# Side-chain replacements in a nanobody designed against an archaeal VapC toxin

The target was an archaeal VapC family toxin of a type II toxin-antitoxin system.

Target sequence: MLLDTSAWIEFFIKSDKGAKVKDVLRRERCYTGIVTISEISNWAMKQNVPHEELIAIVTQATHVLPLNLSIARLAGGLNYKRKKVVKNWGMIDSMILATALTYSLNILTKDSHFGDLDNAEML

Starting nanobody, numbered sequentially rather than by an antibody scheme: QVQLAESGGGLVQPGGSLRLSCSASGGDINLFNSGWYRQAPGKQRELVASIKDLLFDTTNYADSVKGRFTISRDNVEKRVYLEMNNLKPEDTAVYYCNAGLGSTQYWGQGTQVTVSS

In silico complex, binder last:
Amino acid sequence: MLLDTSAWIEFFIKSDKGAKVKDVLRRERCYTGIVTISEISNWAMKQNVPHEELIAIVTQATHVLPLNLSIARLAGGLNYKRKKVVKNWGMIDSMILATALTYSLNILTKDSHFGDLDNAEML
Amino acid sequence: QVQLAESGGGLVQPGGSLRLSCSASGGDINLFNSGWYRQAPGKQRELVASIKDLLFDTTNYADSVKGRFTISRDNVEKRVYLEMNNLKPEDTAVYYCNAGLGSTQYWGQGTQVTVSS
Repeated sequence: MLLDTSAWIEFFIKSDKGAKVKDVLRRERCYTGIVTISEISNWAMKQNVPHEELIAIVTQATHVLPLNLSIARLAGGLNYKRKKVVKNWGMIDSMILATALTYSLNILTKDSHFGDLDNAEML
Repeated sequence: QVQLAESGGGLVQPGGSLRLSCSASGGDINLFNSGWYRQAPGKQRELVASIKDLLFDTTNYADSVKGRFTISRDNVEKRVYLEMNNLKPEDTAVYYCNAGLGSTQYWGQGTQVTVSS
């Protein structure tokens, strides 16, 4: 399971959806895309929380998957296609989707942008 | 910036019960590990109960309070509680709420709990 930023935020704030994220983290091997680390860091600083500590939790609980040229190229193509069918689809969404497809992972997310995808599990 | 506030302290007879509550202003208490500590006059501050490890929700209790005290949280109301049952005179202390993550630690002002006849 690949967790996106929205899934991680639900986990950190301990929402009802966050309880589902915690169950997934306990039951199976999970992954985080490297771009999600940047988004979590920014969010943590906005919350007045030490971002290093939240990132440490992410890296302890999941394997962080890097970008590479293949994923970056795939993300660009996905972005062009997805923007035609999903309003407000962003390049970060494309990088997450490209990472998930490259590693044959389902995406765990609260973000409805992924809602039509066969490999998305909606919170 | 994060400020913790305790409530629910007071005077109670032996065998009685109290419920302490902790909330935060300037931040979300849910983002931290939580604990209750106490300090009696002339003694060092000691851990009473904690909820640590955001992944596994590990609870720990001091041996002196096991079976009598329960730490819990309400994630919707963003509060941490200490339910204290079968109180004894040796439980008399100032009780402090703690919220922390790594080297970042916040403490409340404390609430007095007094157990006497």

All structures and effects described here were predicted, not measured, and real binding may differ.

## CDR contacts around target Arg26, Val49 and Glu53

The first trial changed binder leucine 55 to phenylalanine in CDR2 and threonine 104 to tyrosine in CDR3. Leu55 had rested against target Phe11 and Ala61 and made a backbone hydrogen bond to target Arg26, while Thr104 lay on target Pro50. When both replacements were introduced, the predicted complex was about as tight as before, so the starting design remained the reference. Phe55 kept the packing but lost the hydrogen bond, and Tyr104 also reached target Glu53. The rings apparently fitted without a net advantage.

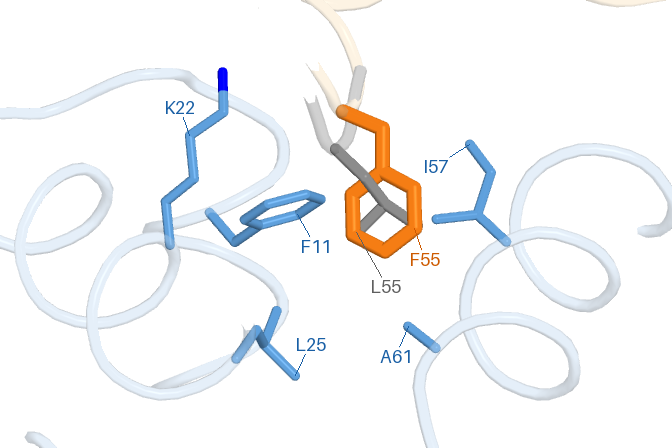
Leucine 55 to phenylalanine, with the old side chain in gray, the new one in orange, and target Phe11, Lys22, Leu25, Ile57 and Ala61 in blue. Throughout, dashed lines are the polar contacts of just the one model drawn; some don't hold up in repeat predictions, and the text doesn't count them.

The second trial combined glycine 102 to glutamine with threonine 104 to serine, both in CDR3. Gly102 had only grazed target Glu53, and Thr104 lay on target Pro50. Predicted affinity stayed at about the level of the reference, and neither replacement was kept. Binder Gln102, Ser103 and Ser104 all formed hydrogen bonds with target Glu53. Such bonds may have gained little because exposed polar groups must give up bonds to water to form them.

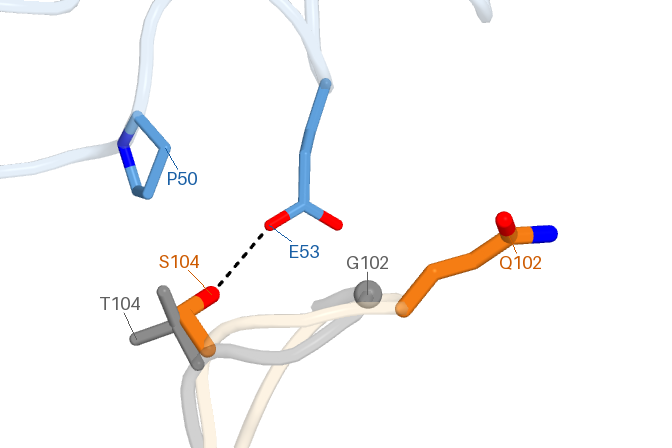
Glycine 102 to glutamine and threonine 104 to serine, beside target Pro50 and Glu53.

Next, phenylalanine 32 to alanine in CDR1 was paired with phenylalanine 56 to isoleucine in CDR2. The rings had contacted target Val49 and Arg26, respectively. The expected effect on affinity was strongly detrimental, and the pair was discarded. The variant could not be placed reliably on the target. Loss of aromatic surface was a plausible cause, although the two positions could not be separated.

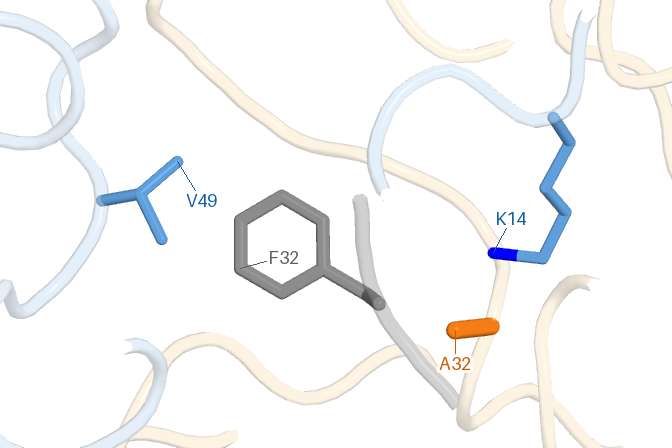
Phenylalanine 32 to alanine, overlaid on the reference pose near target Lys14 and Val49.

Leucine 101 to tyrosine altered a CDR3 residue that had leaned against Glu53, on a target helix. This variant was predicted to bind far worse and was dropped. No dependable binding geometry emerged, suggesting that a large ring with a polar tip was poorly suited to the space leucine had filled.

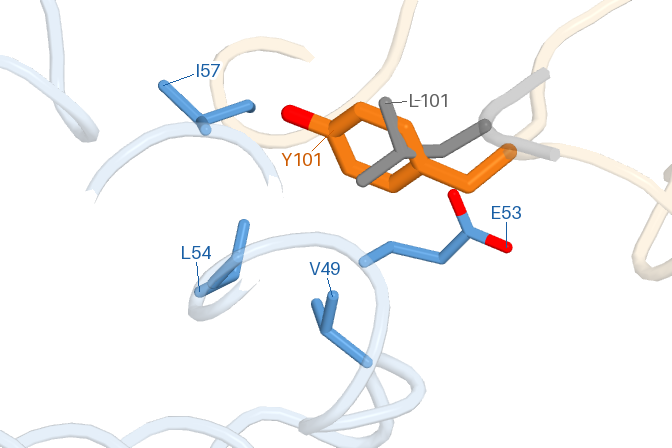
Leucine 101 to tyrosine, with target Val49, Glu53, Leu54 and Ile57.

The neighboring binder position, in marginal contact with target Glu53, was then changed from glycine 102 to arginine. With this replacement the modelled complex was tighter, and the variant became the reference. Arg102 made a backbone hydrogen bond to target Glu53, as did binder Gly26 to target Asn48, while binder Leu54 and Leu55 gained packing against target Phe12 and Arg26, respectively. Both hydrogen bonds had appeared in the glutamine variant without benefit, so a positive charge near the acidic Glu53 may have mattered more.

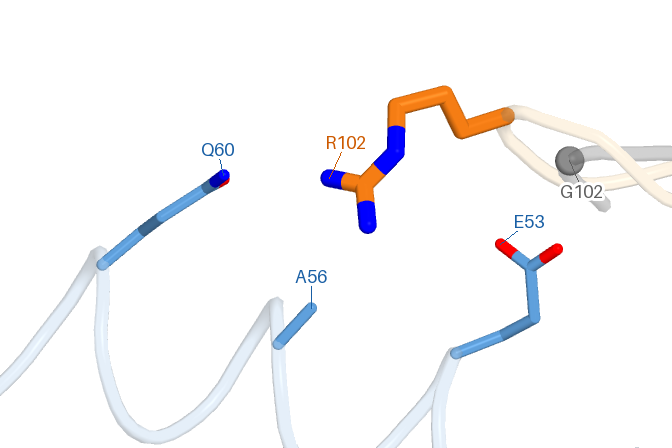
Glycine 102 to arginine, with target Glu53, Ala56 and Gln60.

## The target loop at Asn48

Glycine 26 to glutamate changed the CDR1 residue whose backbone now bonded to target Asn48. Predicted affinity fell sharply relative to the reference, and glycine was retained. The placement of the variant was uncertain. Glycine permits close approaches and backbone angles that other residues resist, and either property could have been needed here.

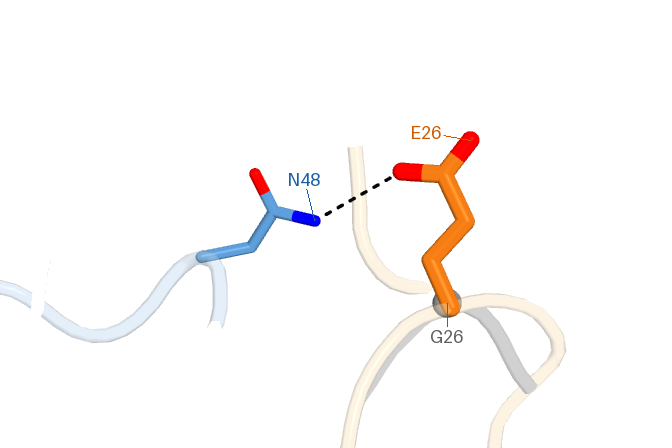
Glycine 26 to glutamate, next to target Asn48.

At the end of CDR3, tyrosine 106 to arginine replaced a ring that had merely brushed target Asn48. The computed effect on affinity was detrimental, so the reference stood. Arg106 touched that residue just as lightly, while binder Leu54 lost contact with target Phe11 and Phe12, and binder Leu55 lost its packing against target Arg26. The local contacts did not explain the decline.

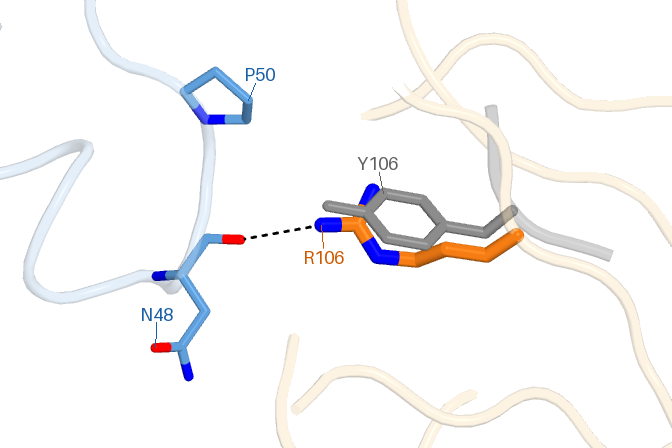
Tyrosine 106 to arginine, with target Asn48 and Pro50.

## CDR2 and CDR3 against the target helices

Leucine 101 to glutamine put a polar side chain of similar size where the binder's leucine had met target Glu53. The variant was expected to bind far worse and was set aside. Gln101 still lay against that glutamate, but binder Thr104 lost its backbone hydrogen bond to it, and CDR2 lost packing against target Phe12 and Arg26. Position 101 therefore seemed to need hydrophobic character as well as a suitable size.

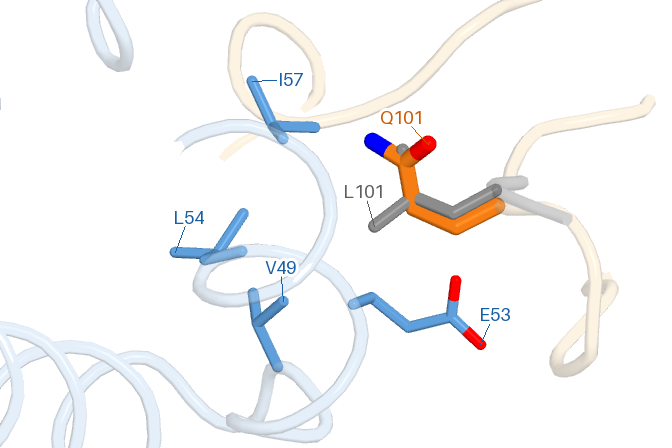
Leucine 101 to glutamine, among target Val49, Glu53, Leu54 and Ile57.

Leucine 101 to lysine was then tried with serine 103 to asparagine. Both original binder residues had engaged target Glu53, Leu101 by packing and Ser103 by hydrogen bonding. When the pair was introduced, the predicted complex was much weaker, and neither was adopted. No trustworthy arrangement was obtained. Lysine might have been expected to suit a neighboring glutamate, but the result was consistent with a nonpolar preference at 101, although Asn103 could also have contributed.

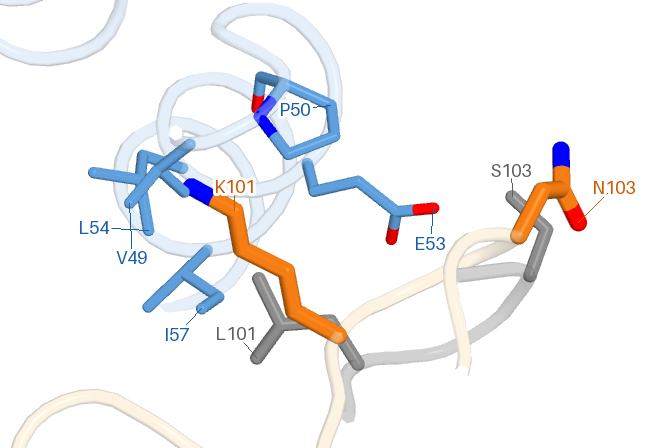
Leucine 101 to lysine and serine 103 to asparagine, overlaid on the reference pose with target Val49, Pro50, Glu53, Leu54 and Ile57.

In CDR2, leucine 55 to arginine replaced a residue nestled among target Phe11, Lys22, Leu25 and Arg26, with a backbone hydrogen bond to the last. Computed affinity was greatly diminished, and leucine stayed. Arg55 contacted only target Phe11 and Ala61, and binder Phe56 came away from target Arg26. A positive side chain was probably a poor match for a hydrophobic patch bordered by basic residues.

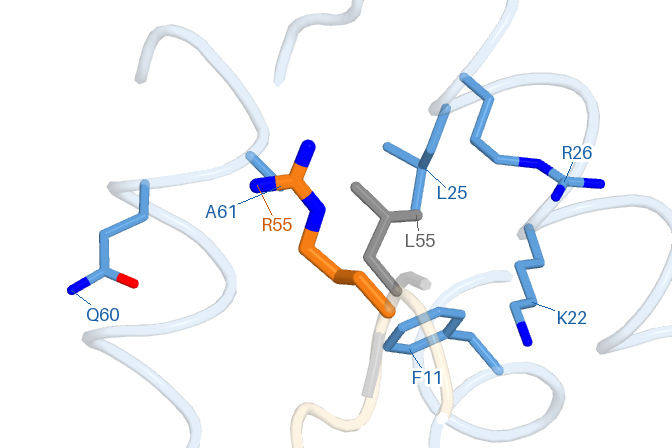
Leucine 55 to arginine, with target Phe11, Lys22, Leu25, Arg26, Gln60 and Ala61.

Threonine 104 to glycine removed the side chain of a CDR3 residue that, in this reference, covered target Pro50 and hydrogen bonded to target Glu53. The predicted effect on affinity was severely detrimental, and the replacement was rejected. Gly104 had no persistent contact with the target, and binder Leu55 shifted toward target Gln60 and Ala61. Since serine and tyrosine had been tolerated in earlier pairs, the likely cause was the absence of any side chain, perhaps with added loop flexibility.

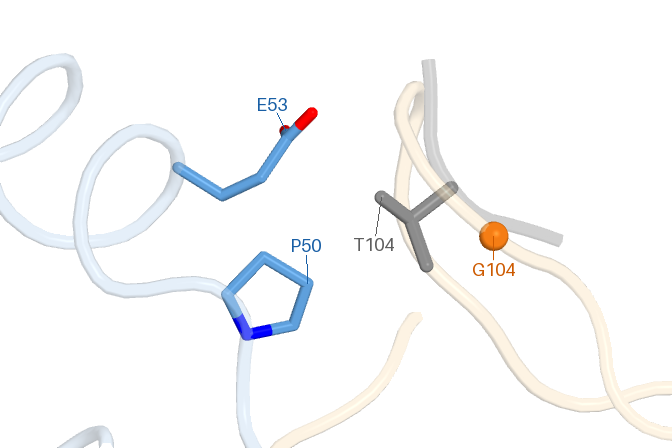
Threonine 104 to glycine, beside target Pro50 and Glu53.

Another CDR3 trial joined leucine 101 to valine with serine 103 to arginine, altering the residues that packed against and hydrogen bonded to target Glu53. This variant was predicted to bind about as well as the reference, which was left unchanged. Val101 touched target Glu53 and Ile57, whereas Arg103 only skimmed the glutamate. Binder Asp53 gained a salt bridge to target Lys14, but binder Leu31 and Leu54 lost some packing. A smaller aliphatic residue thus appeared acceptable at 101, at least in this pairing.

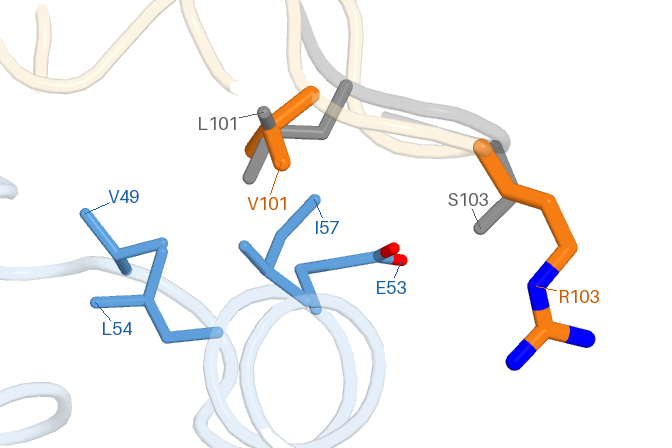
Leucine 101 to valine and serine 103 to arginine, with target Val49, Glu53, Leu54 and Ile57.

## CDR1 and CDR3 near target Ile13 and Glu53

Aspartate 28 to asparagine in CDR1 was combined with leucine 101 to isoleucine in CDR3. Asp28 had made slight contact with target Ile13, and Leu101 sat against target Glu53. With both introduced, the computed complex was tighter, and this design became the reference. The new residues kept the same partners. Elsewhere, target Lys14 gained a backbone hydrogen bond from binder Phe32 and a salt bridge with binder Asp53, while some CDR1 and CDR2 packing was lost. Isoleucine's branching or the removal of a charge at 28 might have helped, but neither was tested alone.

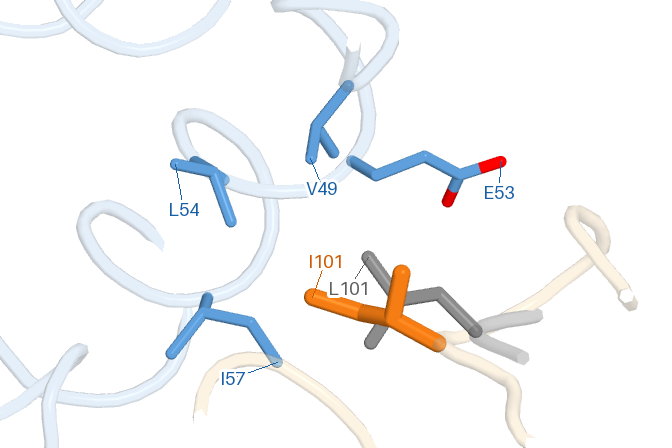
Leucine 101 to isoleucine, with target Val49, Glu53, Leu54 and Ile57.

Arginine 102 to glycine restored the binder's starting residue. By this stage Arg102 lay along target Glu53 and Ala56 and formed a salt bridge with the glutamate. Predicted affinity was diminished relative to the reference, so arginine was kept. Gly102 scarcely reached target Glu53, and contacts in CDR1 and CDR2 rearranged. This reversal supported a contribution from arginine itself, probably through both its charge and its long side chain.

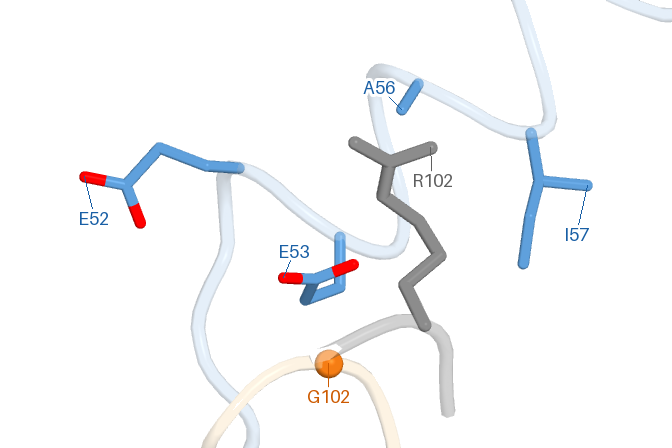
Arginine 102 to glycine, with target Glu52, Glu53, Ala56 and Ile57.

Isoleucine 101 to phenylalanine was next paired with tyrosine 106 to isoleucine. Binder Ile101 had rested on target Glu53, and Tyr106 lay at the fringe of target Asn48 and Pro50. The expected effect on affinity was strongly detrimental, and the pair was dropped. Phe101 spread over target Val49, Pro50 and Glu53, Ile106 made no lasting contact, and binder Asn30 and Phe32 lost their backbone hydrogen bonds to target Lys14. A ring at 101 may have displaced the binder, in keeping with the earlier tyrosine result, though Ile106 could have shared responsibility.

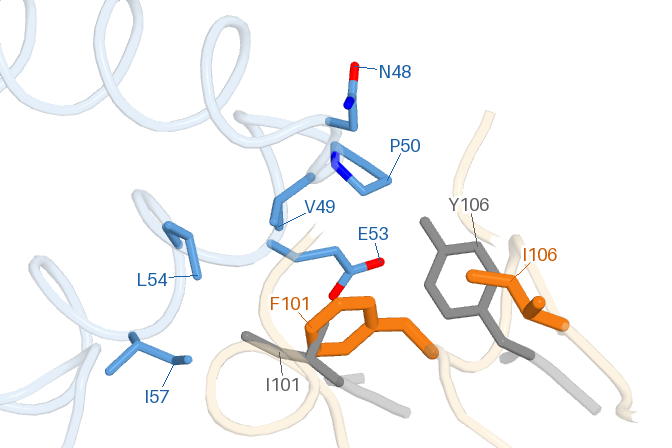
Isoleucine 101 to phenylalanine and tyrosine 106 to isoleucine, with target Asn48, Val49, Pro50, Glu53, Leu54 and Ile57.

In CDR1, leucine 31 to glutamine changed a side chain seated among target Phe12, Ile13, Trp43 and Gln47. The variant was modelled as binding far worse and was not carried forward. Gln31 stayed near these residues but made only glancing contact. An amide was presumably a poor substitute for a hydrocarbon against this largely nonpolar surface.

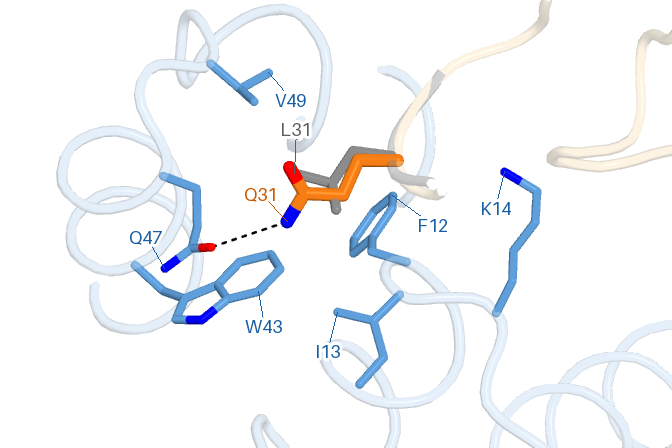
Leucine 31 to glutamine, with target Phe12, Ile13, Lys14, Trp43, Gln47 and Val49.

Isoleucine 101 to aspartate was tried together with arginine 102 to leucine. Both binder residues had lain against target Glu53, with Arg102 also forming the salt bridge and touching target Ala56. When these replacements were introduced, the predicted complex was much weaker, and the reference held. The binder had no well-defined position. Adding a negative charge and removing a positive one beside target Glu53 probably caused repulsion, although the individual effects were unresolved.

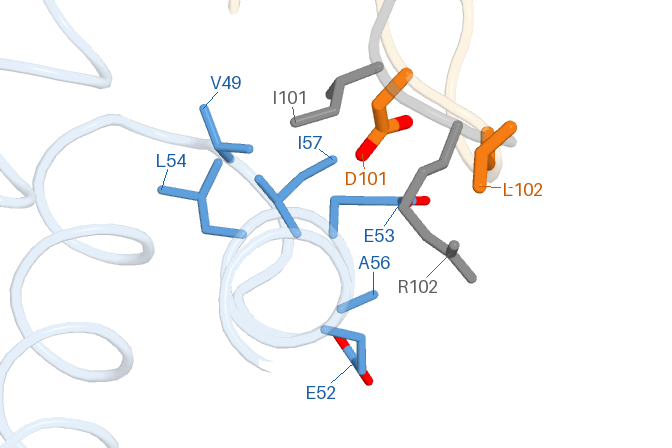
Isoleucine 101 to aspartate and arginine 102 to leucine, overlaid on the reference pose with target Val49, Glu52, Glu53, Leu54, Ala56 and Ile57.

## The surfaces at target Lys22 and Glu53

Phenylalanine 56 to glutamate in CDR2 was combined with serine 103 to arginine in CDR3. Phe56 was by now only loosely in touch with target Lys22, Arg26 and Gln60, and Ser103 hydrogen bonded to target Glu53. Predicted affinity improved over the reference, and both replacements were adopted. Glu56 made a backbone hydrogen bond to target Lys22, and Arg103 made one to target Glu53. Binder Leu55 gained packing against target Phe11 and Ala61, as did binder Ile101 against target Ile57. Each new charge complemented its surroundings, which may have helped even without a salt bridge, but the gain could not be assigned to either alone.

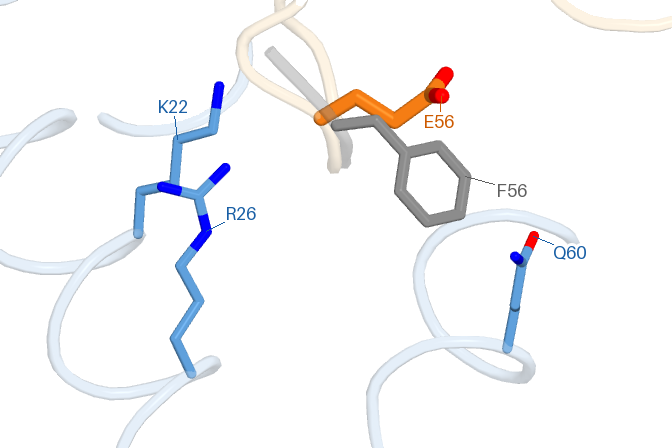
Phenylalanine 56 to glutamate, with target Lys22, Arg26 and Gln60.

## The interface as a whole

That variant was the best design overall, with a confidently modelled interface and far better predicted binding than the start. It carried aspartate 28 to asparagine, phenylalanine 56 to glutamate, leucine 101 to isoleucine, glycine 102 to arginine and serine 103 to arginine.

Final nanobody sequence: QVQLAESGGGLVQPGGSLRLSCSASGGNINLFNSGWYRQAPGKQRELVASIKDLLEDTTNYADSVKGRFTISRDNVEKRVYLEMNNLKPEDTAVYYCNAGIRRTQYWGQGTQVTVSS

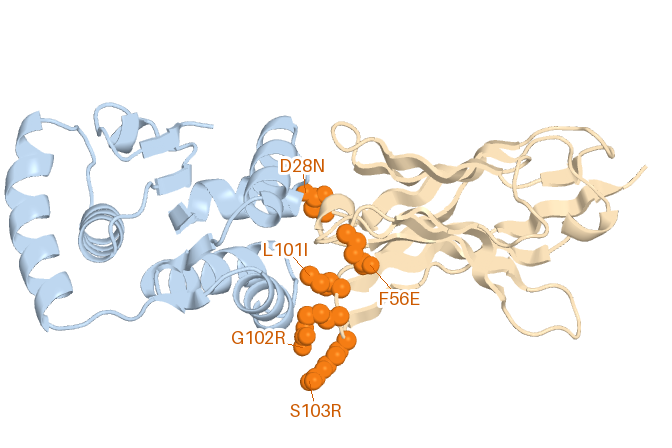
The final complex, with the target in pale blue, the binder in pale orange and the side chains that differ from the start as orange spheres.

The predictions favored a hydrophobic anchor in each CDR. Binder Leu31 met target Ile13, Trp43 and Gln47; binder Leu55 met target Phe11, Ile57, Gln60 and Ala61; and a compact aliphatic residue at binder position 101, isoleucine in the best design, met target Glu53 and Ile57.

Around these anchors they favored complementary charge. An acidic CDR2, with Asp53, Glu56 and Asp57, faced target Lys14, Lys22 and Arg26, while a basic CDR3 faced target Glu53. Of these charges, only binder Arg102 was supported by single replacements. The predictions also favored keeping binder Gly26 and Tyr106 near target Asn48, and a side chain such as threonine at binder position 104 over target Pro50.

The binder changes to avoid, by the same predictions, were polar or charged residues at the anchors, aromatic rings at 101, glutamate at 26, and glycine at 102 or 104. Removing the rings at 32 and 56 together was also disfavored, and additional contacts alone did not reliably signal tighter predicted binding.